Nanobody substitutions against a DUF982 domain-containing protein

The target is a DUF982 domain-containing protein, with the sequence: MADKRFATPLYVADGPRMIREIACLEDAIDFLETLREPVNGTVHDTALKACYRAASGLLAIEHGRRAFESFAMMSRLLEDVPPQPWKIPQEAGAGGGAAA

The starting nanobody, numbered sequentially like the target, is: QVQLVESGGGLVQAGGSLRLSCAASGRTDSILAIGWFRQAPGKEREIVGAINWSSDITYYADSVRGRVTISRDYAQNTVYLQMNSLKPEDTAVYYCAARTKERSGSFYSPGAYAYWGQGTQVTVSS

Here is the predicted structure of the unmutated complex.
Amino acid sequence: MADKRFATPLYVADGPRMIREIACLEDAIDFLETLREPVNGTVHDTALKACYRAASGLLAIEHGRRAFESFAMMSRLLEDVPPQPWKIPQEAGAGGGAAA
Amino acid sequence: QVQLVESGGGLVQAGGSLRLSCAASGRTDSILAIGWFRQAPGKEREIVGAINWSSDITYYADSVRGRVTISRDYAQNTVYLQMNSLKPEDTAVYYCAARTKERSGSFYSPGAYAYWGQGTQVTVSS
């Protein structure tokens, strides 16, 4: 019921040295709601509304993702983190699941 | 730091309507969102809907979508839950809860809300 996962996660700066993984609508809403600095207020509001509507089933999950990504990009929060191999299903076998 | 008081619960026949109120006081400038939750006997507390404090965007759970509306009275710092077409399955104690910076997590989850009202009983008879 709460599984509103993105096809691929996004990564955003969370303070000067931290990166936060945004893998679902809940993560996106948590980030947007707890961000108290007034950064790109209109774009922030647009992203929050899109994520709420997607959580309500009124928009596709990926529409919420795209709105959040646009906010993060315009706010210079989006981090270019390569895909994480250990988060992708892998064949059973020796060593296959240990990729970084 | 935030105090919440629910009111408006009661007994209503199936198909009827009720409006619940959640009056907020204290450090209301710290509120990020208000959630409405309900808990039926023997069940876990579940979200009914939520309203973001700055944008007024609302969320409604699938089980109530189309039948409930959340709104605000800005002058009185009060949030309303209008419930229509009530069903016996809506019988529960209803709570309002405030999200502040003190807690992170899924807005569906009670754990993301730091302040809670005492609850108001809604009973829907057949």

Every structure and binding outcome here comes from computation, and none has been measured.

Round 1. The variant with binder Ile57 to Glu and Tyr108 to Phe is predicted to be strongly affinity-lowering. In the starting design, our first reference, Ile57 in CDR2 packs against target Lys49, Tyr52 and Arg53, while Tyr108 in CDR3 meets target Ala2 and Glu26. The variant has no reliable pose. Glutamate might seem to suit the basic neighbors, but it probably sacrifices nonpolar packing.

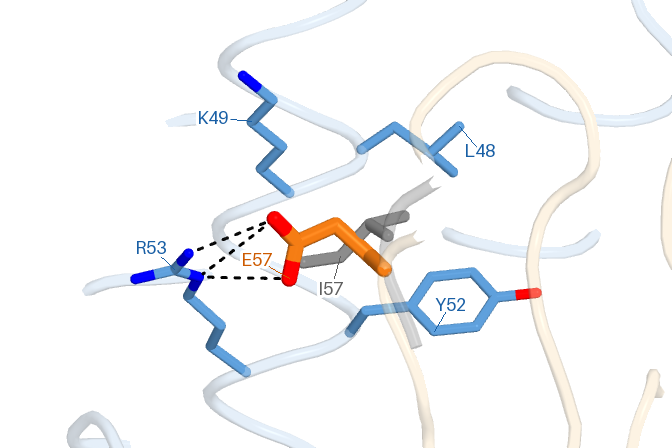
Ile57 to Glu is shown with the old side chain in gray, the new in orange, and target Leu48, Lys49, Tyr52 and Arg53 in blue. These views use one predicted model apiece and draw its polar contacts as dashes; the discussion ignores those that don't recur across predictions.

Round 2. When binder Ile57 to Tyr, Tyr59 to Ala and Ser104 to Thr are applied, predicted binding weakens sharply. No convincing complex emerges. Alanine removes a CDR2 ring that lies against target Tyr52, Ala55 and Ser56, and tyrosine may crowd position 57. Ser104 in CDR3 only grazes the target, but the three effects cannot be separated.

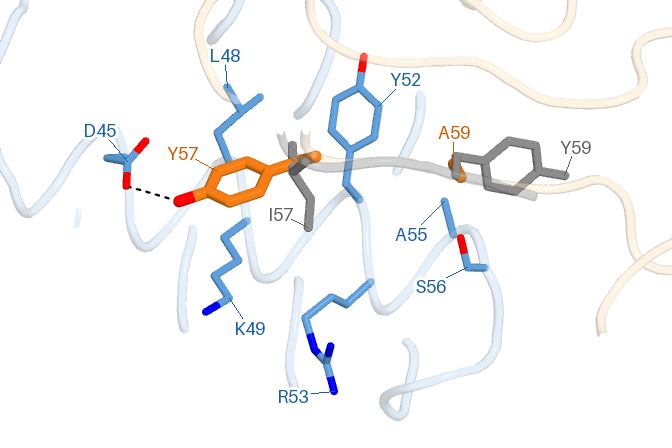
Ile57 to Tyr and Tyr59 to Ala are shown near target Lys49, Tyr52, Arg53, Ala55 and Ser56.

Round 3. After binder Ile57 to Pro, Arg99 to Ser and Phe107 to Ile, the model expects a large loss in affinity relative to the reference. The pose is again uncertain. Serine cannot keep the salt bridges from CDR3 Arg99 to target Asp30 and Glu33, and proline may distort CDR2. Either could matter, as could replacing the ring that packs on target Ile29.

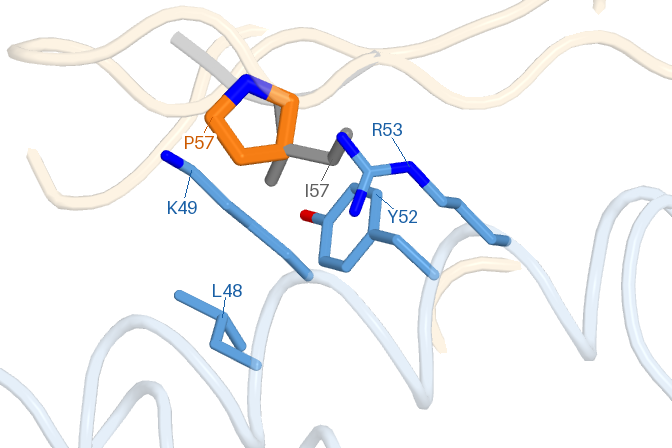
Ile57 to Pro, overlaid on the reference pose, is shown with target Leu48, Lys49, Tyr52 and Arg53.

Round 4. The computed outcome of binder Ser55 to Ile is a more stable complex. This CDR2 serine hardly reaches target Asp45, Leu48 and Lys49, whereas isoleucine packs on all three. The likely benefit is that a larger nonpolar group covers the leucine and the carbon stem of the lysine. Elsewhere, binder Tyr108 gains target Met1, and binder Asn52 loses target Leu48. This variant becomes the reference.

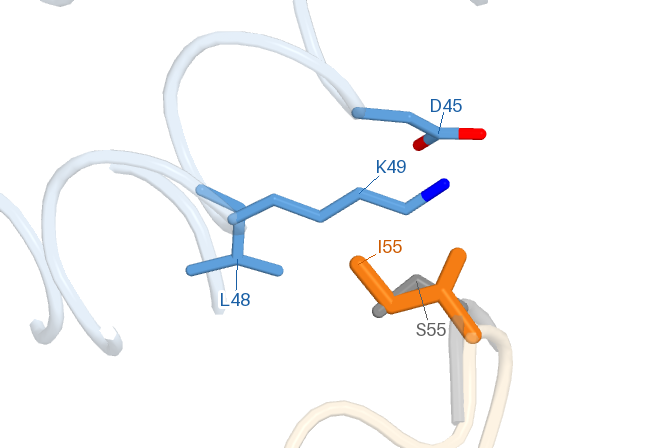
Ser55 to Ile is shown with target Asp45, Leu48 and Lys49.

Round 5. Binder Tyr108 to Phe is predicted to be affinity-preserving. The ring stays on target Glu26 and trades Met1 for Lys4, while binder Phe107 picks up target Tyr52. The hydroxyl seems dispensable, which points to Glu57 as the likelier problem in round 1. The reference is unchanged.

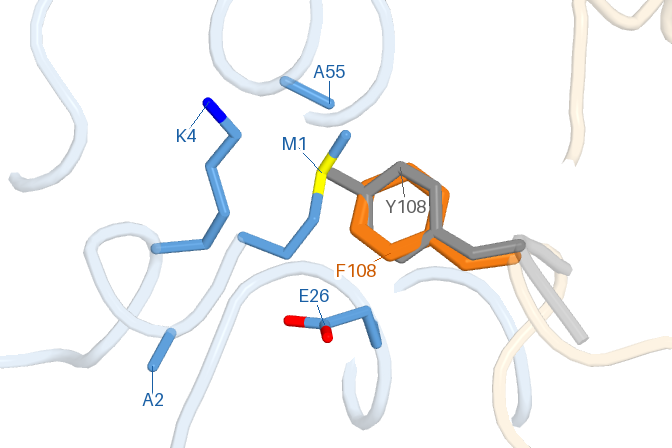
Tyr108 to Phe is shown with target Met1, Lys4 and Glu26.

Round 6. When binder Phe107 to Ile is applied, binding should persist about unchanged. Both side chains pack on target Ile29, so this contact apparently needs nonpolar surface but no aromatic ring. The substitution is not adopted.

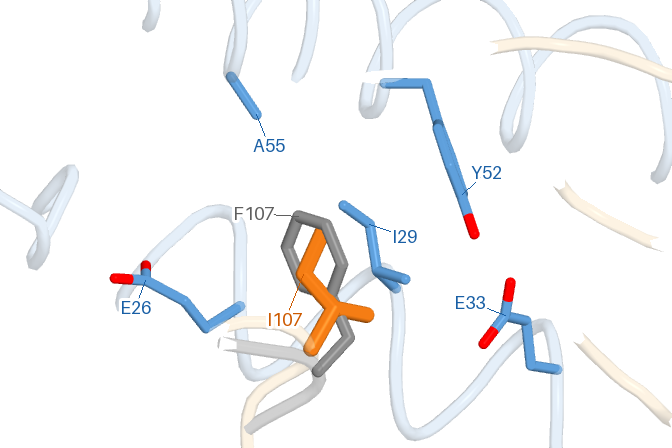
Phe107 to Ile is shown with target Glu26, Ile29 and Tyr52.

Round 7. After binder Leu32 to Ile, predicted affinity is level with the reference. This CDR1 residue shifts its packing from target Thr34 to Glu33. Binder Lys101 gains a hydrogen bond to the backbone of target Leu35, while binder Asn52 loses its packing on target Tyr52. These changes may cancel, and Leu32 stays.

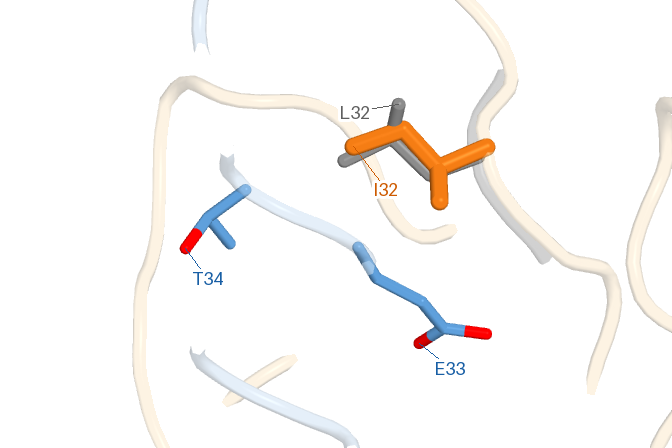
Leu32 to Ile is shown with target Glu33 and Thr34.

Round 8. Combining binder Phe107 to Ile with Tyr108 to Phe stabilizes the modelled complex. Ile107 now reaches target Tyr52 as well as Ile29, and Phe108 keeps target Glu26 while giving up Met1. Each substitution was neutral alone, so the gain seems to need both, perhaps because the neighbors settle better together. The pair enters the reference.

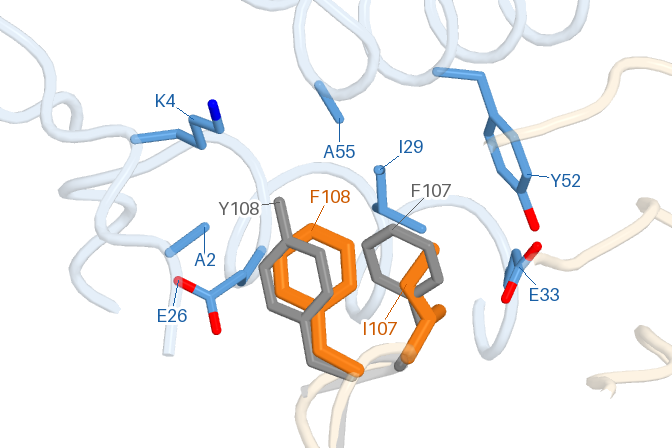
Phe107 to Ile and Tyr108 to Phe are shown with target Glu26, Ile29 and Tyr52.

Round 9. Binder Asn52 to Ala is predicted to be affinity-lowering. Alanine keeps this CDR2 position against target Tyr52 but cannot make the asparagine's hydrogen bond to target Glu33. In this setting, a new bond from binder Lys101 to the backbone of target Leu35 apparently does not compensate. The reference stands.

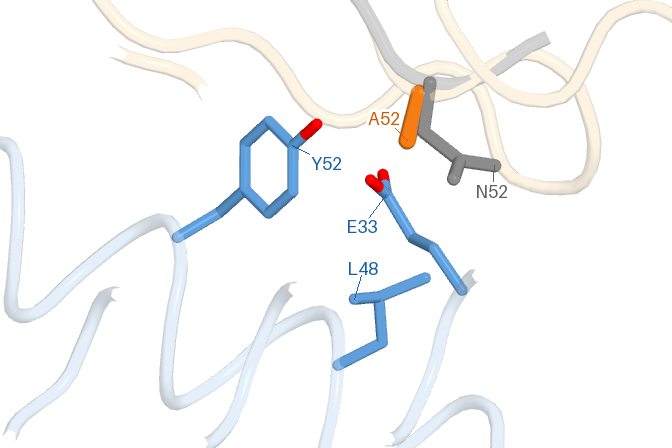
Asn52 to Ala is shown with target Glu33, Leu48 and Tyr52.

Round 10. When binder Thr58 to Ile, Tyr59 to Glu and Gly105 to Lys are applied, binding should weaken greatly. The model finds no dependable pose. Thr58 is marginal to the interface, but glutamate replaces the ring on target Tyr52, Ala55 and Ser56 with a charge. Lysine may also disturb CDR3 where the Gly105 backbone hydrogen-bonds to target Asp30.

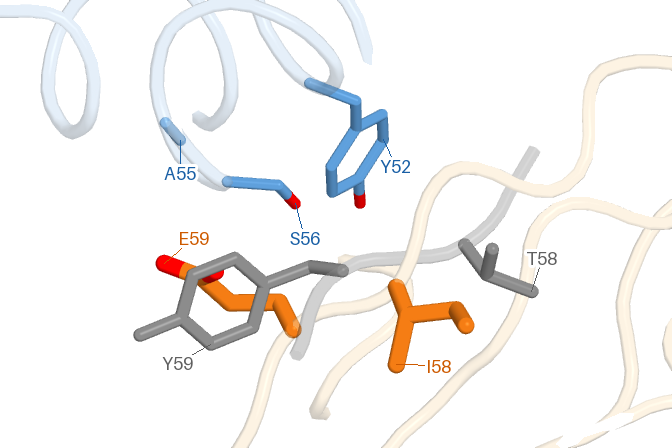
Thr58 to Ile and Tyr59 to Glu are shown with target Tyr52, Ala55 and Ser56.

Round 11. After binder Leu32 to Thr, Asn52 to Gly and Thr58 to Glu, computed affinity falls far below the reference. No pose is trustworthy. Leu32 and Thr58 only brush the target in the reference, so suspicion falls on glycine, which removes the side-chain bond to target Glu33 and may loosen CDR2.

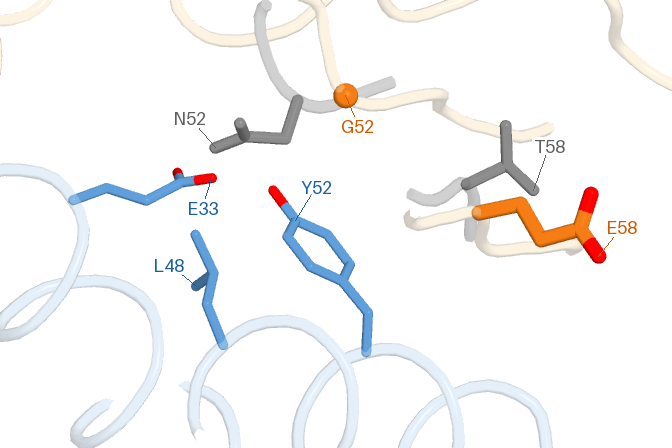
Asn52 to Gly and Thr58 to Glu are shown with target Glu33, Leu48 and Tyr52.

Round 12. Binder Thr58 to Glu alone leaves the modelled complex about as stable as before. Both side chains merely skim target Tyr52 and Ser56, although binder Phe108 gains target Ala55. This peripheral site tolerates a charge, so glutamate by itself is unlikely to explain round 11. Thr58 stays.

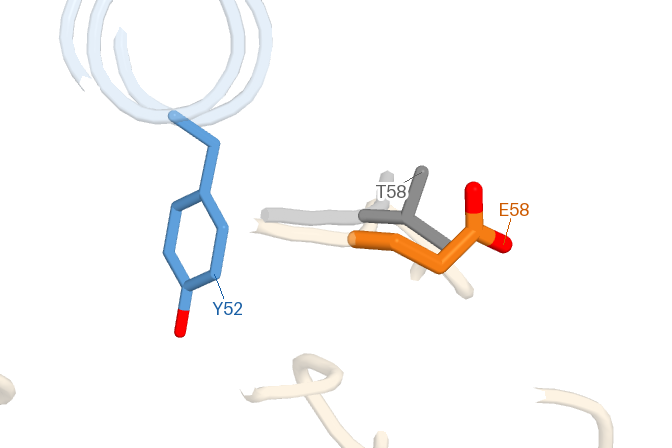
Thr58 to Glu is shown beside target Tyr52.

Round 13. Binder Ile57 to Val is predicted to be affinity-preserving. Valine, one carbon smaller, loses target Arg53 but still packs on Lys49 and Tyr52. A branched nonpolar side chain on those two seems sufficient. The reference keeps Ile57.

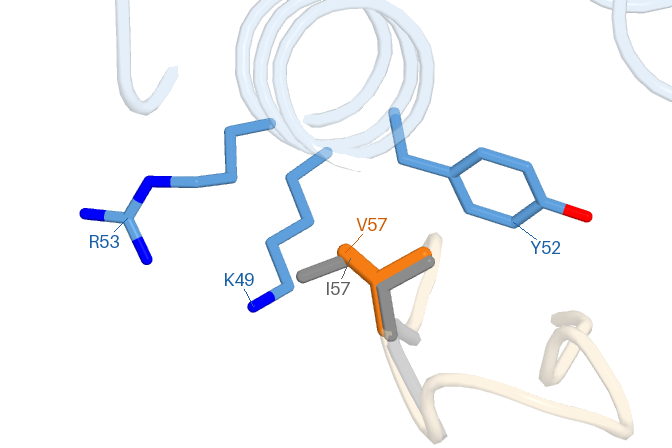
Ile57 to Val is shown with target Lys49, Tyr52 and Arg53.

Round 14. When binder Ile55 to Arg, Lys101 to Asp and Ser104 to Lys are applied, predicted binding weakens severely. The variant cannot be placed with confidence. Arginine puts a positive charge near target Lys49 in place of the packing gained in round 4. The other substitutions reverse the charge of a residue bonded to the backbone of target Arg36 and add bulk near target Asp30. Any of these could contribute.

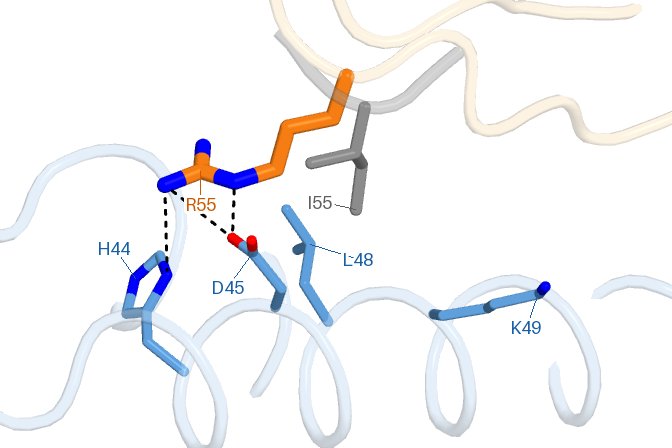
Ile55 to Arg is shown with target His44, Asp45, Leu48 and Lys49.

Round 15. After binder Leu32 to Lys, Ala33 to Asn and Ile107 to Trp, the model expects a large loss in affinity. Yet Lys32 forms a salt bridge with target Asp30, and Trp107 adds target Glu26 and Ala55 to its contacts. Asn33 remains marginal. Meanwhile, backbone hydrogen bonds disappear from binder Tyr60 to target Ser56 and from binder Gly105 to target Asp30. The larger side chains may gain contacts by displacing the binder.

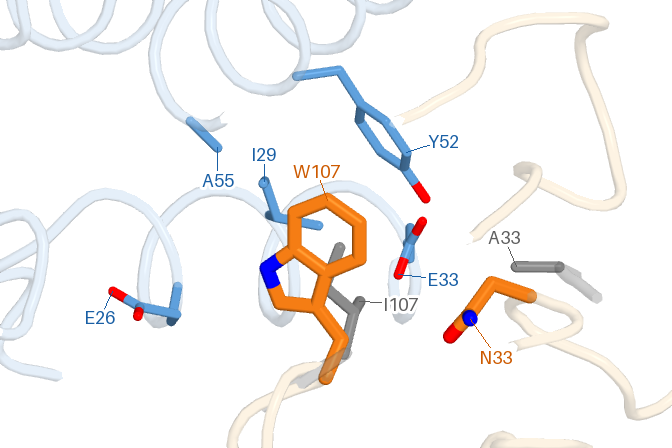
Ile107 to Trp and Ala33 to Asn are shown with target Glu26, Ile29, Glu33, Tyr52 and Ala55.

Round 16. The computed outcome of binder Leu32 to Lys with Arg99 to Tyr is a much less stable complex. Tyrosine forfeits the salt bridges to target Asp30 and Glu33, and binder Gly105 loses its backbone bond to Asp30. Lys32 bonds to the target Glu33 backbone, and binder Asp62 pairs with target Lys4. These and other new contacts apparently cannot replace the arginine, though Lys32 may share the blame.

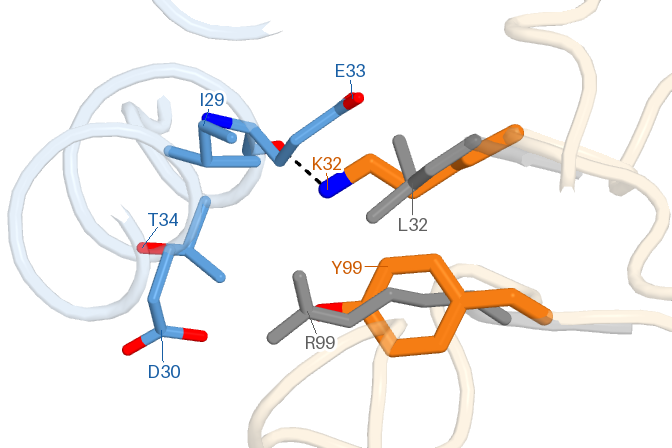
Arg99 to Tyr and Leu32 to Lys are shown with target Ile29, Asp30, Glu33 and Thr34.

Round 17. The variant with binder Ala33 to Ser, Asn52 to Ala and Thr58 to Glu is predicted to be affinity-enhancing. Ser33 and Glu58 scarcely touch the target, and Ala52 again lacks the bond to target Glu33. Elsewhere, binder Ser104 gains a hydrogen bond to target Asp30, Leu32 packs on target Glu33, and Phe108 reaches target Ala55. Alone, Ala52 was unfavorable and Glu58 neutral, while Ser33 was never isolated. The loops may settle differently in combination, but the local contacts do not explain the gain. All three enter the reference.

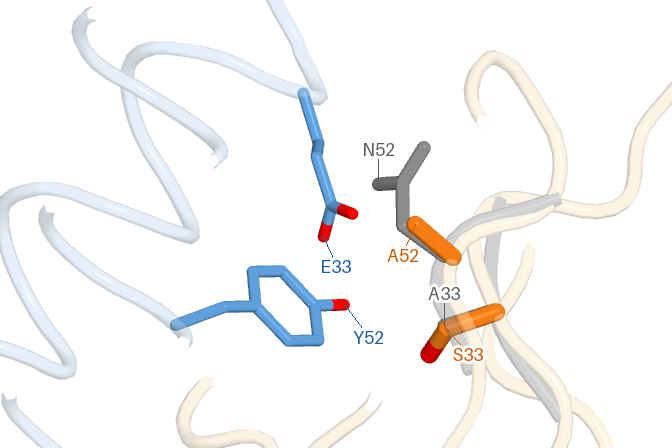
Asn52 to Ala and Ala33 to Ser are shown with target Glu33 and Tyr52, the old binder overlaid on the new pose.

Round 18. When binder Ser54 to Gly and Tyr59 to Arg are applied, binding should weaken drastically. No credible pose remains. Ser54 only grazes target Leu48, so losing the Tyr59 ring is the likelier cause. Every variant replacing that ring has fared badly, though always with other substitutions present.

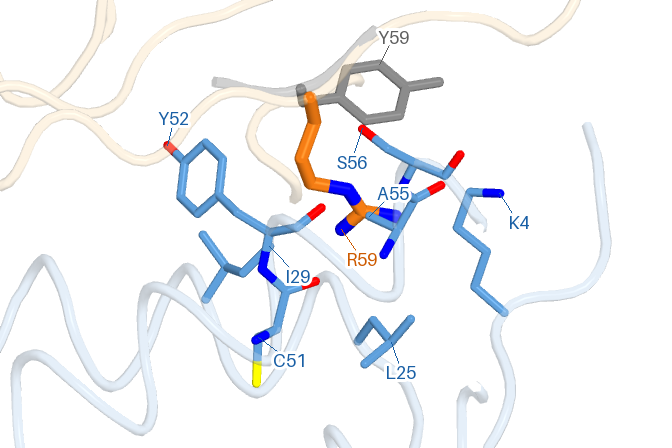
Tyr59 to Arg, overlaid on the reference pose, is shown with target Tyr52, Ala55 and Ser56.

Round 19. After binder Arg99 to Gln and Gly111 to Glu, predicted affinity drops far below the reference. The binder's placement is uncertain. Neutral glutamine cannot form salt bridges with target Asp30 and Glu33. Gly111 has no steady target contact, although replacing it could alter the shape of CDR3.

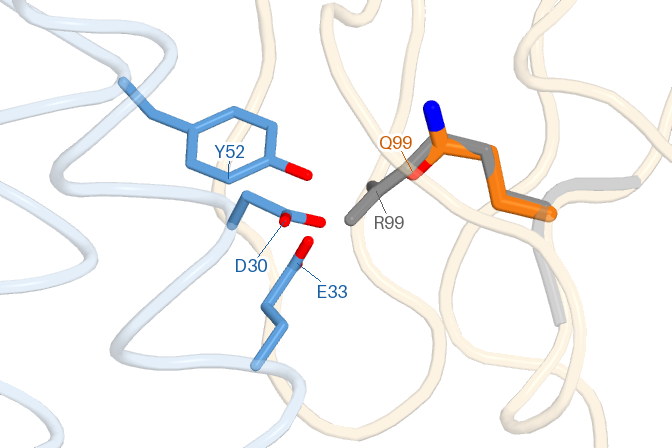
Arg99 to Gln, overlaid on the reference pose, is shown with target Asp30, Glu33 and Tyr52.

The best design is that of round 17, which has a confidently modelled interface and is predicted to bind far better than the start. It carries Ser33, Ala52, Ile55, Glu58, Ile107 and Phe108: QVQLVESGGGLVQAGGSLRLSCAASGRTDSILSIGWFRQAPGKEREIVGAIAWSIDIEYYADSVRGRVTISRDYAQNTVYLQMNSLKPEDTAVYYCAARTKERSGSIFSPGAYAYWGQGTQVTVSS

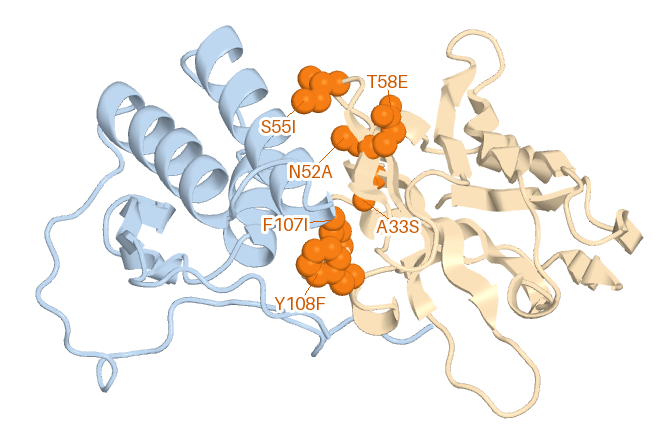
The final complex is shown with the target in pale blue, the binder in pale orange and the substituted side chains as orange spheres.

Against this target, the predictions favor nonpolar packing on the helix from Asp45 to Ser56. On the binder, that means isoleucine at 55, isoleucine or valine at 57, and the Tyr59 ring against target Tyr52. They also favor binder Ile107 and Phe108 together, covering target Ile29 and Glu26.

For the acidic target pair Asp30 and Glu33, the predictions favor binder Arg99, supported by hydrogen bonds to Asp30 from Ser104 and the Gly105 backbone. Binder position 58 accepts a charge, while alanine at 52 is favored only alongside Ser33 and Glu58. They argue against replacing Arg99 or Tyr59, placing charges at 55 or 57, and adding bulk at the expense of backbone hydrogen bonds, although these cautions all rest on variants with several substitutions.